The binder covers a patch of phosphoribosylglycinamide formyltransferase made up of a loop rich in histidine, glycine and aspartate, the neighboring strands, further loop segments and one side of a helix.

Target sequence: MPKPSAEDPRLTRVTEIALALPDVTRQIYGSHAQFLVRKKTFSYFLDDHHGDGIVAVTGKVLPGDNKALVEAQPDRFYLPAYVASRGWVALRLDVGKIDWDEVRELLLGSYTLLAPKRLADRVKAEA

The starting design is an antibody Fv: VH: EVQLVQSGAEVKKPGESLKISCKGSGYTKYNQWDGWVRQMPGKGLEWMGYINIYNSFTRYSEKFKVQVTISADKSISTAYLQWSSLKASDTAMYYCARREDKYGDTMGFAVWGQGTLVTVSS VL: DIVMTQTPLSLSVTPGQPASISCRSSQSLLDFFNVEPVHWYLQKPGQSPQLLIYEASKRFSGVPDRFSGSGSGTDFTLKISRVEAEDVGVYYCMQDVGATRTFGQGTKVEIK

Here is the predicted structure of the unmutated complex.
């Protein structure tokens, strides 16, 4: 299906980063998006989820690291609904200048935790 | 444990201003949202809006959007509901309630204040 | 705004008998994480509301197991398997899905 002409540029940039990884697909849900590797979600793009007014990108990190990131930088990171107990963190894209290298690192890290081992190993070797 | 303690009952005349408060115990967290709920005498619950205590982002019900101001002071973990000019029809019980999101689960309004009765009469 | 419609609006129950309260939304409440953030509250006479059920079917801490919630999409139900005197009050559903929140009209439960 054609991409809407009014897509948020932040979603476009997150999409470019995510689709550069092997075997990634995108599913759109209103202004939200889901990024999958072989049917496993490794990142969400969230826009005003449950009316929170936040635009963010999510990823899975090592156990405990999600809480640590939020505690260290609560203006920039938060614990996303429903998935935080499984080690997920949200990085705000609506505060200050966006560091796209940081976004890339978050998505890569999450991808390597959730992708099949062969794909994860390939991505790590190319980095 | 979190408790919400609201300011005391108010008796006011039409046209007067009013600011009522809701103070939470414990840490202010970025995932904690305080809502205001009106209950007119003998009526049901009406959601007025809520505020993220940490960053002051506010969302209003369309019905109340121009009638009240919701604000917060994160340094004392306090949310406020404010009228610039009260009407007799503002006579109601006003509750604050806290939406807590512990590890990403959404529990709705898990903690409620005791309520602030506002009476506006000429 | 999403409209939440409760039925019945009033219910008179013999102690020990079951009660069932329905809540219907004007649109699907399924979040794209496959969760339905629909919550049930009880307001006992002279008290603040208290949370009973969250996310359609999850019992809040300290809530007796005679209370249960079910439903999906647009239709949600709160059941009390055996009504006790302390269960008297007004029951409200609330949607927590959209940009705003809305309560149902309330269901008053009395003992006859």
């Amino acid at each position: 299906m054609p991409k809407p002409s009014a897509e948020d540029p932040r979603l476009t940039r997150v999409t470019e980063i995510a689709l550069a990884l092997p075997d990634v697909t995108r599913q759109i849900y209103g202004s939200h998006a889901q990024f999958l590797v072989r049917k496993k979600t490794f990142s969400y793009f969230l826009d005003d989820h449950h009316g929170d007014g936040i635009v963010a990108v999510t990823g899975k990190v090592l156990p405990g690291d999600n809480k640590a990131l939020v505690e260290a930088q609560p203006d920039r990171f938060y614990l996303p609904a429903y998935v935080a107990s499984r080690g997920w963190v949200a990085l705000r894209l609506d505060v200050g200048k966006i560091d796209w290298d940081e976004v890339r690192e978050l998505l890569l890290g999450s991808y390597t935790l959730l992708a099949p081992k062969r794909l994860a190993d390939r991505v790590k070797a190319e980095a | 444990e979190v408790q919400l303690v609201q300011s005391g009952a108010e008796v006011k005349k039409p046209g007067e201003s009013l600011k009522i408060s809701c103070k939470g115990s414990g840490y202010t967290k970025y995932n904690q949202w305080d809502g205001w709920v009106r209950q007119m005498p003998g009526k049901g619950l009406e959601w007025m809006g809520y505020i993220n205590i940490y960053n002051s982002f506010t969302r209003y019900s369309e019905k109340f959007k121009v009638q009240v101001t919701i604000s917060a002071d994160k340094s004392i973990s306090t949310a406020y509901l404010q009228w610039s000019s009260l009407k007799a029809s503002d006579t109601a019980m006003y509750y604050c309630a806290r939406r807590e999101d512990k590890y990403g689960d959404t529990m709705g309004f898990a903690v409620w204040g005791q309520g602030t009765l506002v009476t506006v009469s000429s | 705004d999403i409209v939440m419609t409760q039925t019945p609006l009033s219910l008179s129950v013999t102690p020990g008998q079951p009660a069932s309260i329905s809540c219907r939304s004007s649109q699907s409440l399924l979040d794209f994480f496959n969760v339905e953030p629909v919550h049930w509250y009880l307001q006992k006479p002279g008290q603040s509301p208290q949370l009973l059920i969250y996310e359609a079917s999850k019992r809040f801490s300290g809530v007796p197991d005679r209370f249960s919630g079910s439903g999906s999409g647009t239709d949600f139900t709160l059941k009390i398997s055996r009504v006790e005197a302390e269960d008297v009050g007004v029951y409200y559903c609330m949607q927590d899905v959209g940009a705003t929140r809305t309560f149902g009209q309330g269901t008053k439960v009395e003992i006859k």

None of these binders has been made or assayed, so every structure and binding effect is a prediction. Numbering runs sequentially along each chain and follows no antibody scheme.

At the start, the target's D48–G53 loop meets both antibody chains. CDR-L1 also lies over the strands around target Y29 and Y44, CDR-H3 runs alongside target Y82 and S85, and heavy-chain tyrosines reach target V70, P74 and D75. Each candidate is built on the running best and compared with it.

## Candidate 1: heavy-chain F57R

Heavy-chain F57R, in CDR-H2, ranks far worse than the starting design and is dropped. The phenylalanine rests against target D52 and G53, where the glycine leaves backbone accessible to a flat ring. Arginine might look like a good partner for the aspartate, but the mutant cannot be placed reliably on the target. Loss of the ring's packing is therefore only a plausible explanation.

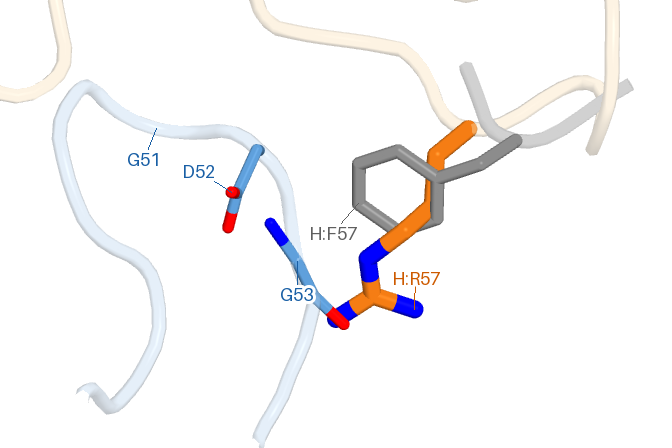
Heavy-chain F57R beside target G51, D52 and G53, with the old side chain in gray, the new one in orange and target residues in blue. Dashes in these pictures mark polar contacts in a single prediction; the text goes by what most predictions agree on, which may be fewer bonds.

## Candidate 2: light-chain V97F

Light-chain V97F, in CDR-L3, is expected to enhance affinity and becomes the running best. Valine contributes a backbone hydrogen bond to target H50. Phenylalanine keeps that bond and also packs against the histidine. The gain probably comes from a larger, flatter side chain covering surface that valine cannot reach.

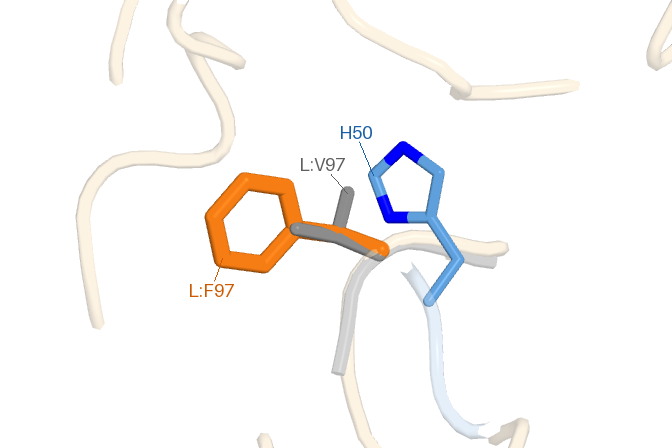
Light-chain V97F next to target H50.

## Candidate 3: heavy-chain R59S

Computed binding goes down sharply with heavy-chain R59S, so arginine stays. In the running best, this CDR-H2 residue forms a salt bridge with target D48, lies against target G51 and hydrogen-bonds to its backbone. Serine is short and uncharged, and it holds no lasting contact. Heavy-chain Y50 also loses its bond to the target H50 backbone. Any of these losses could contribute.

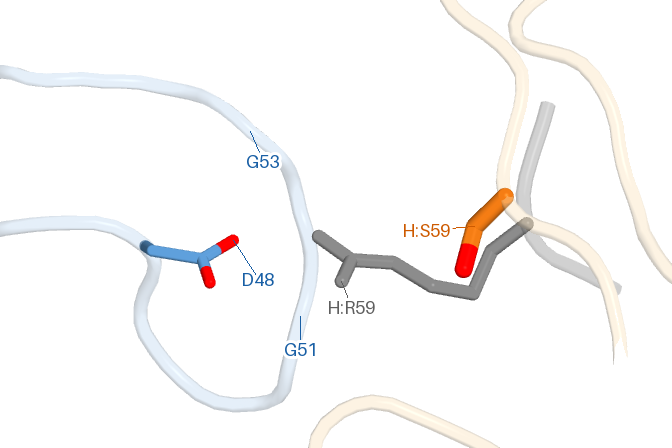
Heavy-chain R59S with target D48, G51 and G53.

## Candidate 4: light-chain D31S

Light-chain D31S, in CDR-L1, is computed to be strongly unfavorable and is not kept. The aspartate hydrogen-bonds to target H49 and H50 and sits against the latter. A carboxylate suits neighboring histidines, whereas a hydroxyl has less reach and no charge. That is the likely reason, although the mutant gives no dependable model to inspect.

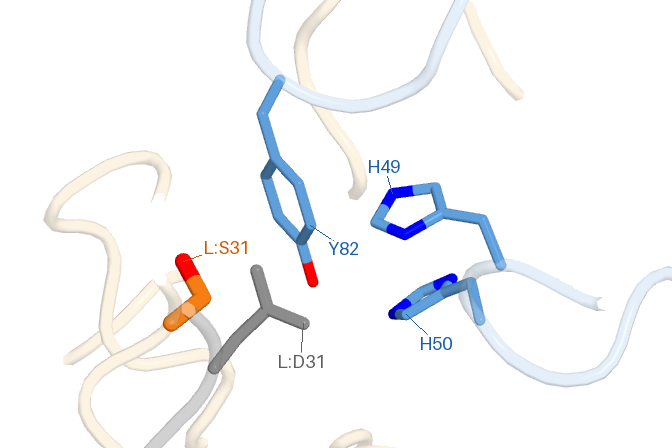
Light-chain D31S near target H49, H50 and Y82.

## Candidate 5: heavy-chain K102E

Heavy-chain K102E leaves predicted affinity essentially unchanged, and the running best stands. The CDR-H3 lysine has no persistent partner on the target, while glutamate gains a salt bridge with target K67. The contacts alone do not explain the lack of benefit. Possibly the new pair only repays the cost of taking water away from the charges.

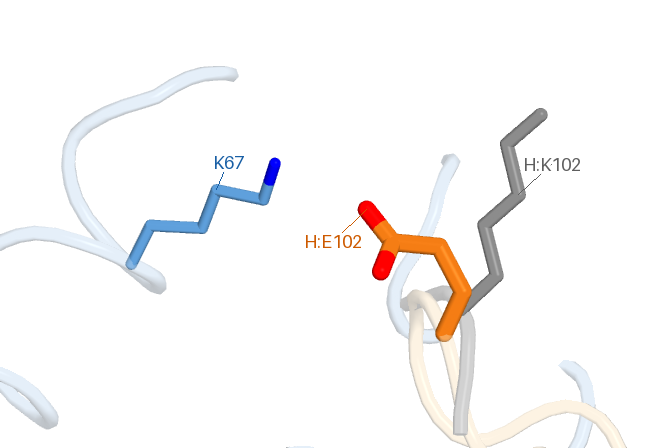
Heavy-chain K102E and target K67.

## Candidate 6: heavy-chain Y50K

With heavy-chain Y50K, in CDR-H2, the design ranks about the same, so tyrosine is retained. Lysine reproduces the tyrosine's hydrogen bonds to the backbone of target H50 and G51, which suggests that a donor with enough reach matters more here than a ring. Heavy-chain R59 loses its hydrogen bond and packing with target G51, at no evident net cost.

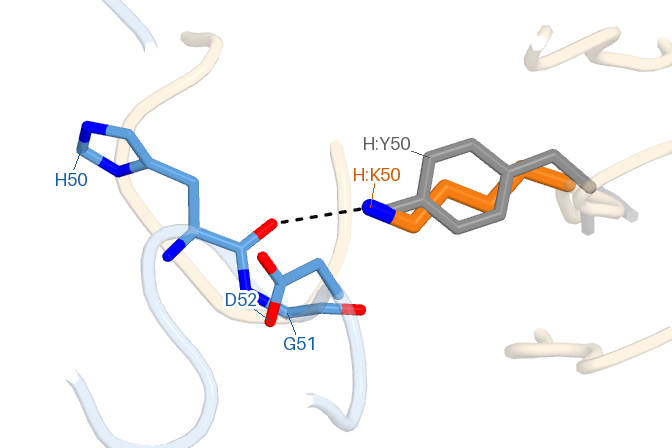
Heavy-chain Y50K alongside target H50, G51 and D52.

## Candidate 7: heavy-chain N31M

Heavy-chain N31M is computed to be roughly neutral and is set aside. The CDR-H1 asparagine only grazes target I54 and Y78, and the greasier methionine settles against both. Elsewhere, heavy-chain Y30 gains a hydrogen bond to target E71, while heavy-chain R59 loses its bond to the target G51 backbone. These changes may offset each other, or each may simply be worth little.

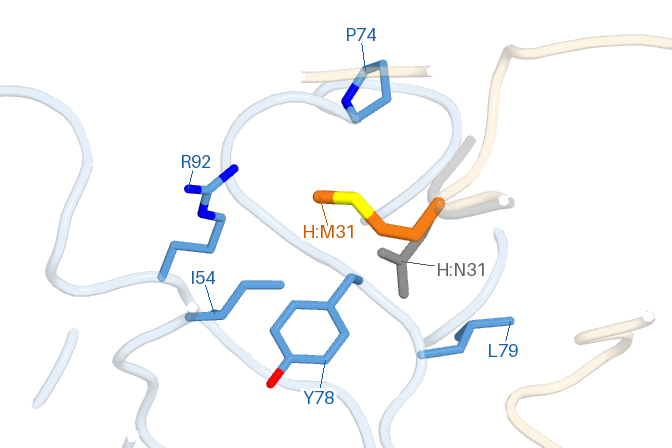
Heavy-chain N31M among target I54, P74, Y78, L79 and R92.

## Candidate 8: light-chain F97Y

Computed binding holds level with light-chain F97Y, and phenylalanine remains in the running best. Tyrosine preserves both the backbone hydrogen bond to target H50 and the packing against it, so the added hydroxyl appears tolerated but unnecessary. The bond from heavy-chain R59 to the target G51 backbone again disappears without an apparent penalty.

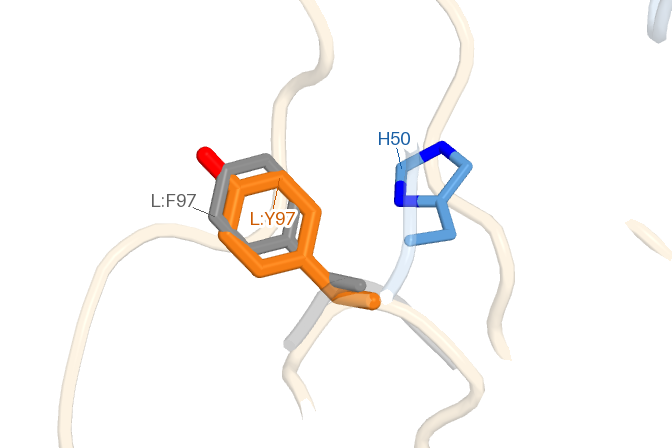
Light-chain F97Y beside target H50.

## Candidate 9: light-chain F97N

Light-chain F97N is expected to reduce affinity greatly and is discarded. No trustworthy bound arrangement emerges, so the fate of the contacts with target H50 is unknown. Taken together, the variants suggest that this site needs nonpolar surface: valine is workable, either aromatic ring does better, and a small polar amide serves poorly.

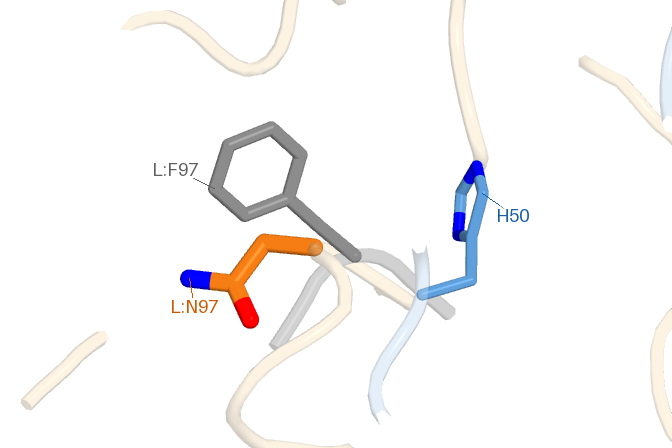
Light-chain F97N with target H50.

## Candidate 10: heavy-chain Y103S

Heavy-chain Y103S, in CDR-H3, makes little difference to the ranking and is not carried forward. In the running best, the tyrosine merely brushes target K67, A84 and S85. Serine is similarly marginal against target L79, A84 and S85. A large ring that is so loosely engaged presumably has little to lose.

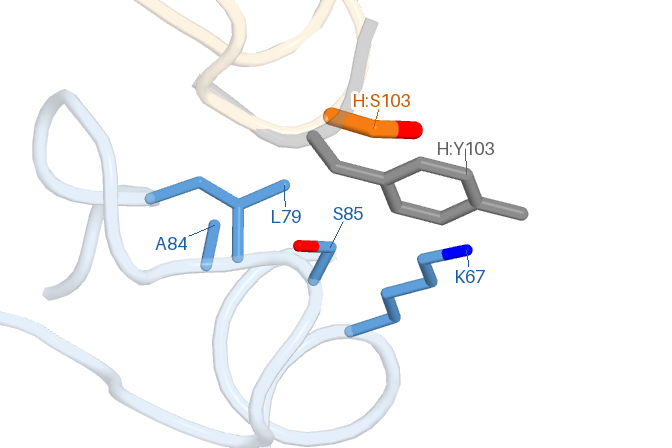
Heavy-chain Y103S near target K67, L79, A84 and S85.

## Candidate 11: light-chain G98Y

The design ranks far worse with light-chain G98Y, so glycine stays. This CDR-L3 residue makes only glancing contact with target H50 and G51, and the tyrosine mutant has no reliable docked structure. There may be no room for a ring, or the loop may need backbone angles that favor glycine. Sparse contact does not necessarily mean that a position is free to change.

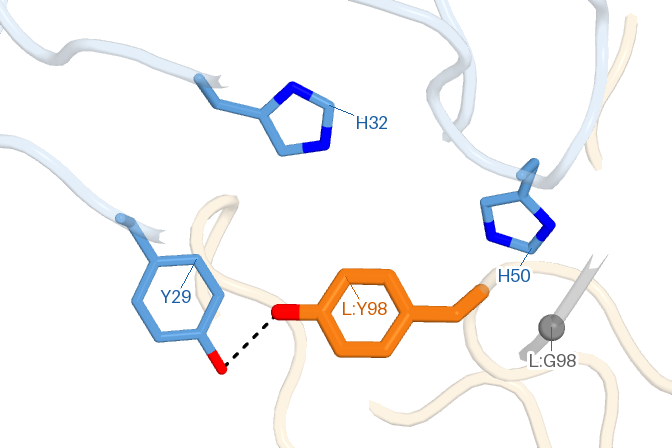
Light-chain G98Y with target Y29, H32 and H50.

## Candidate 12: heavy-chain R59H

Heavy-chain R59H is computed to be highly unfavorable and is rejected. Histidine keeps the packing and backbone hydrogen bond at target G51 but lacks the salt bridge to target D48. Serine lost that bridge too, whereas other candidates shed the G51 bond and ranked level. This points to the charge pair as arginine's main contribution, one that a shorter, mostly neutral histidine is poorly equipped to make.

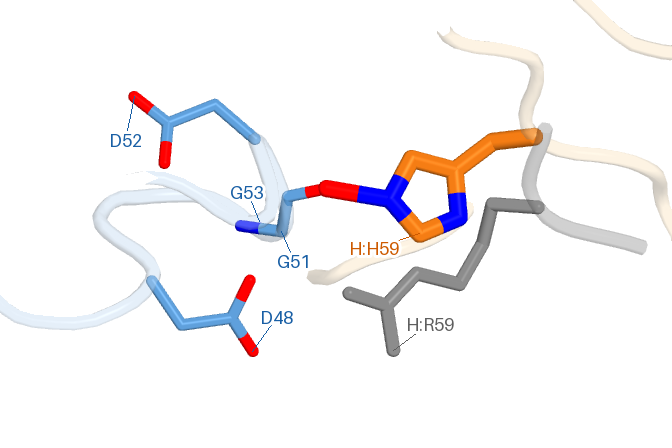
Heavy-chain R59H beside target D48, G51, D52 and G53.

## Candidate 13: light-chain D31P

Light-chain D31P sends computed binding down steeply, and aspartate is kept. Proline gives up the hydrogen bonds to target H49 and H50 and lies against target Y29 as the binder shifts position. Light-chain L30 picks up packing with target Y29, H32 and Y44. Meanwhile, light-chain F32 leaves target Y29, heavy-chain Y54 leaves target P74, and heavy-chain F57 leaves target D52. Proline's rigidity may add to the damage, but the shared result with serine suggests that the carboxylate helps anchor the binder.

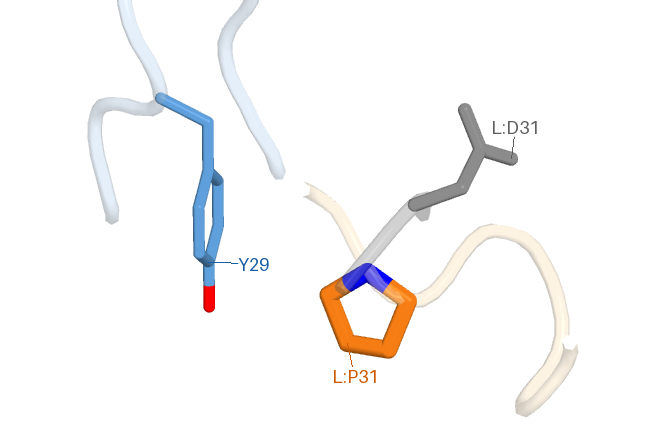
Light-chain D31P near target Y29, with the old binder superimposed on the new pose.

## Candidate 14: light-chain F32I

Light-chain F32I, in CDR-L1, ranks far better and becomes the running best. Phenylalanine contacts target Y29, H32, Y44 and L46. Isoleucine gives up L46, keeps the others and adds target A33 and Q34. Nearby, light-chain L30 gains a backbone hydrogen bond to target Y29, and light-chain D31 now also presses against target H49.

The compact, branched side chain probably lets the loop seat more closely on the strands. That apparently outweighs the loss of heavy-chain Y54 packing with target P74 and of the heavy-chain R59 bond to the target G51 backbone.

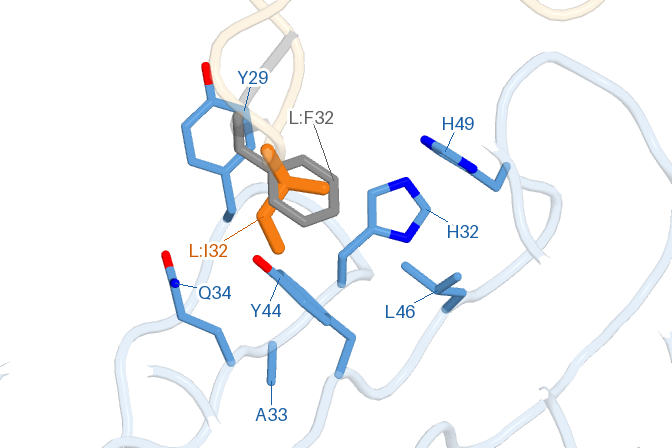
Light-chain F32I among target Y29, H32, A33, Q34, Y44, L46 and H49.

## The resulting design and what the target favors

The overall best carries light-chain F32I/V97F and ranks far better than the start, with a confidently predicted interface.

Final sequence: VH: EVQLVQSGAEVKKPGESLKISCKGSGYTKYNQWDGWVRQMPGKGLEWMGYINIYNSFTRYSEKFKVQVTISADKSISTAYLQWSSLKASDTAMYYCARREDKYGDTMGFAVWGQGTLVTVSS VL: DIVMTQTPLSLSVTPGQPASISCRSSQSLLDIFNVEPVHWYLQKPGQSPQLLIYEASKRFSGVPDRFSGSGSGTDFTLKISRVEAEDVGVYYCMQDFGATRTFGQGTKVEIK

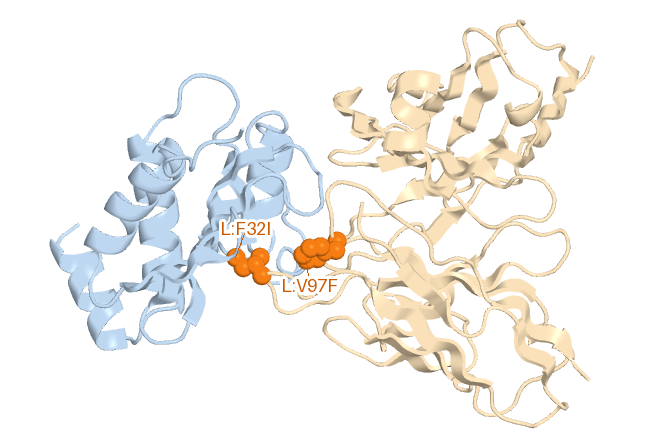
The whole final complex, with the target in pale blue, the binder in pale orange and the light-chain F32I/V97F side chains as orange spheres.

The predictions favor a binder that holds the target's D48–G53 loop with both chains. On the heavy-chain side, that means a long, positive arginine at 59 for target D48, phenylalanine at 57 against target D52 and G53, and a donor such as tyrosine or lysine at 50 for the loop backbone. On the light-chain side, it means aspartate at 31 for target H49 and H50, and an aromatic ring at 97 against target H50. Over the neighboring strands, compact isoleucine is preferred to phenylalanine at light-chain 32.

Changes at heavy-chain 31, 102 and 103 bring no computed advantage, even where they add packing or a salt bridge. The models argue against removing the charge at heavy-chain 59 or light-chain 31, putting arginine at heavy-chain 57, placing a small polar residue at light-chain 97, or replacing light-chain G98 with a bulky ring.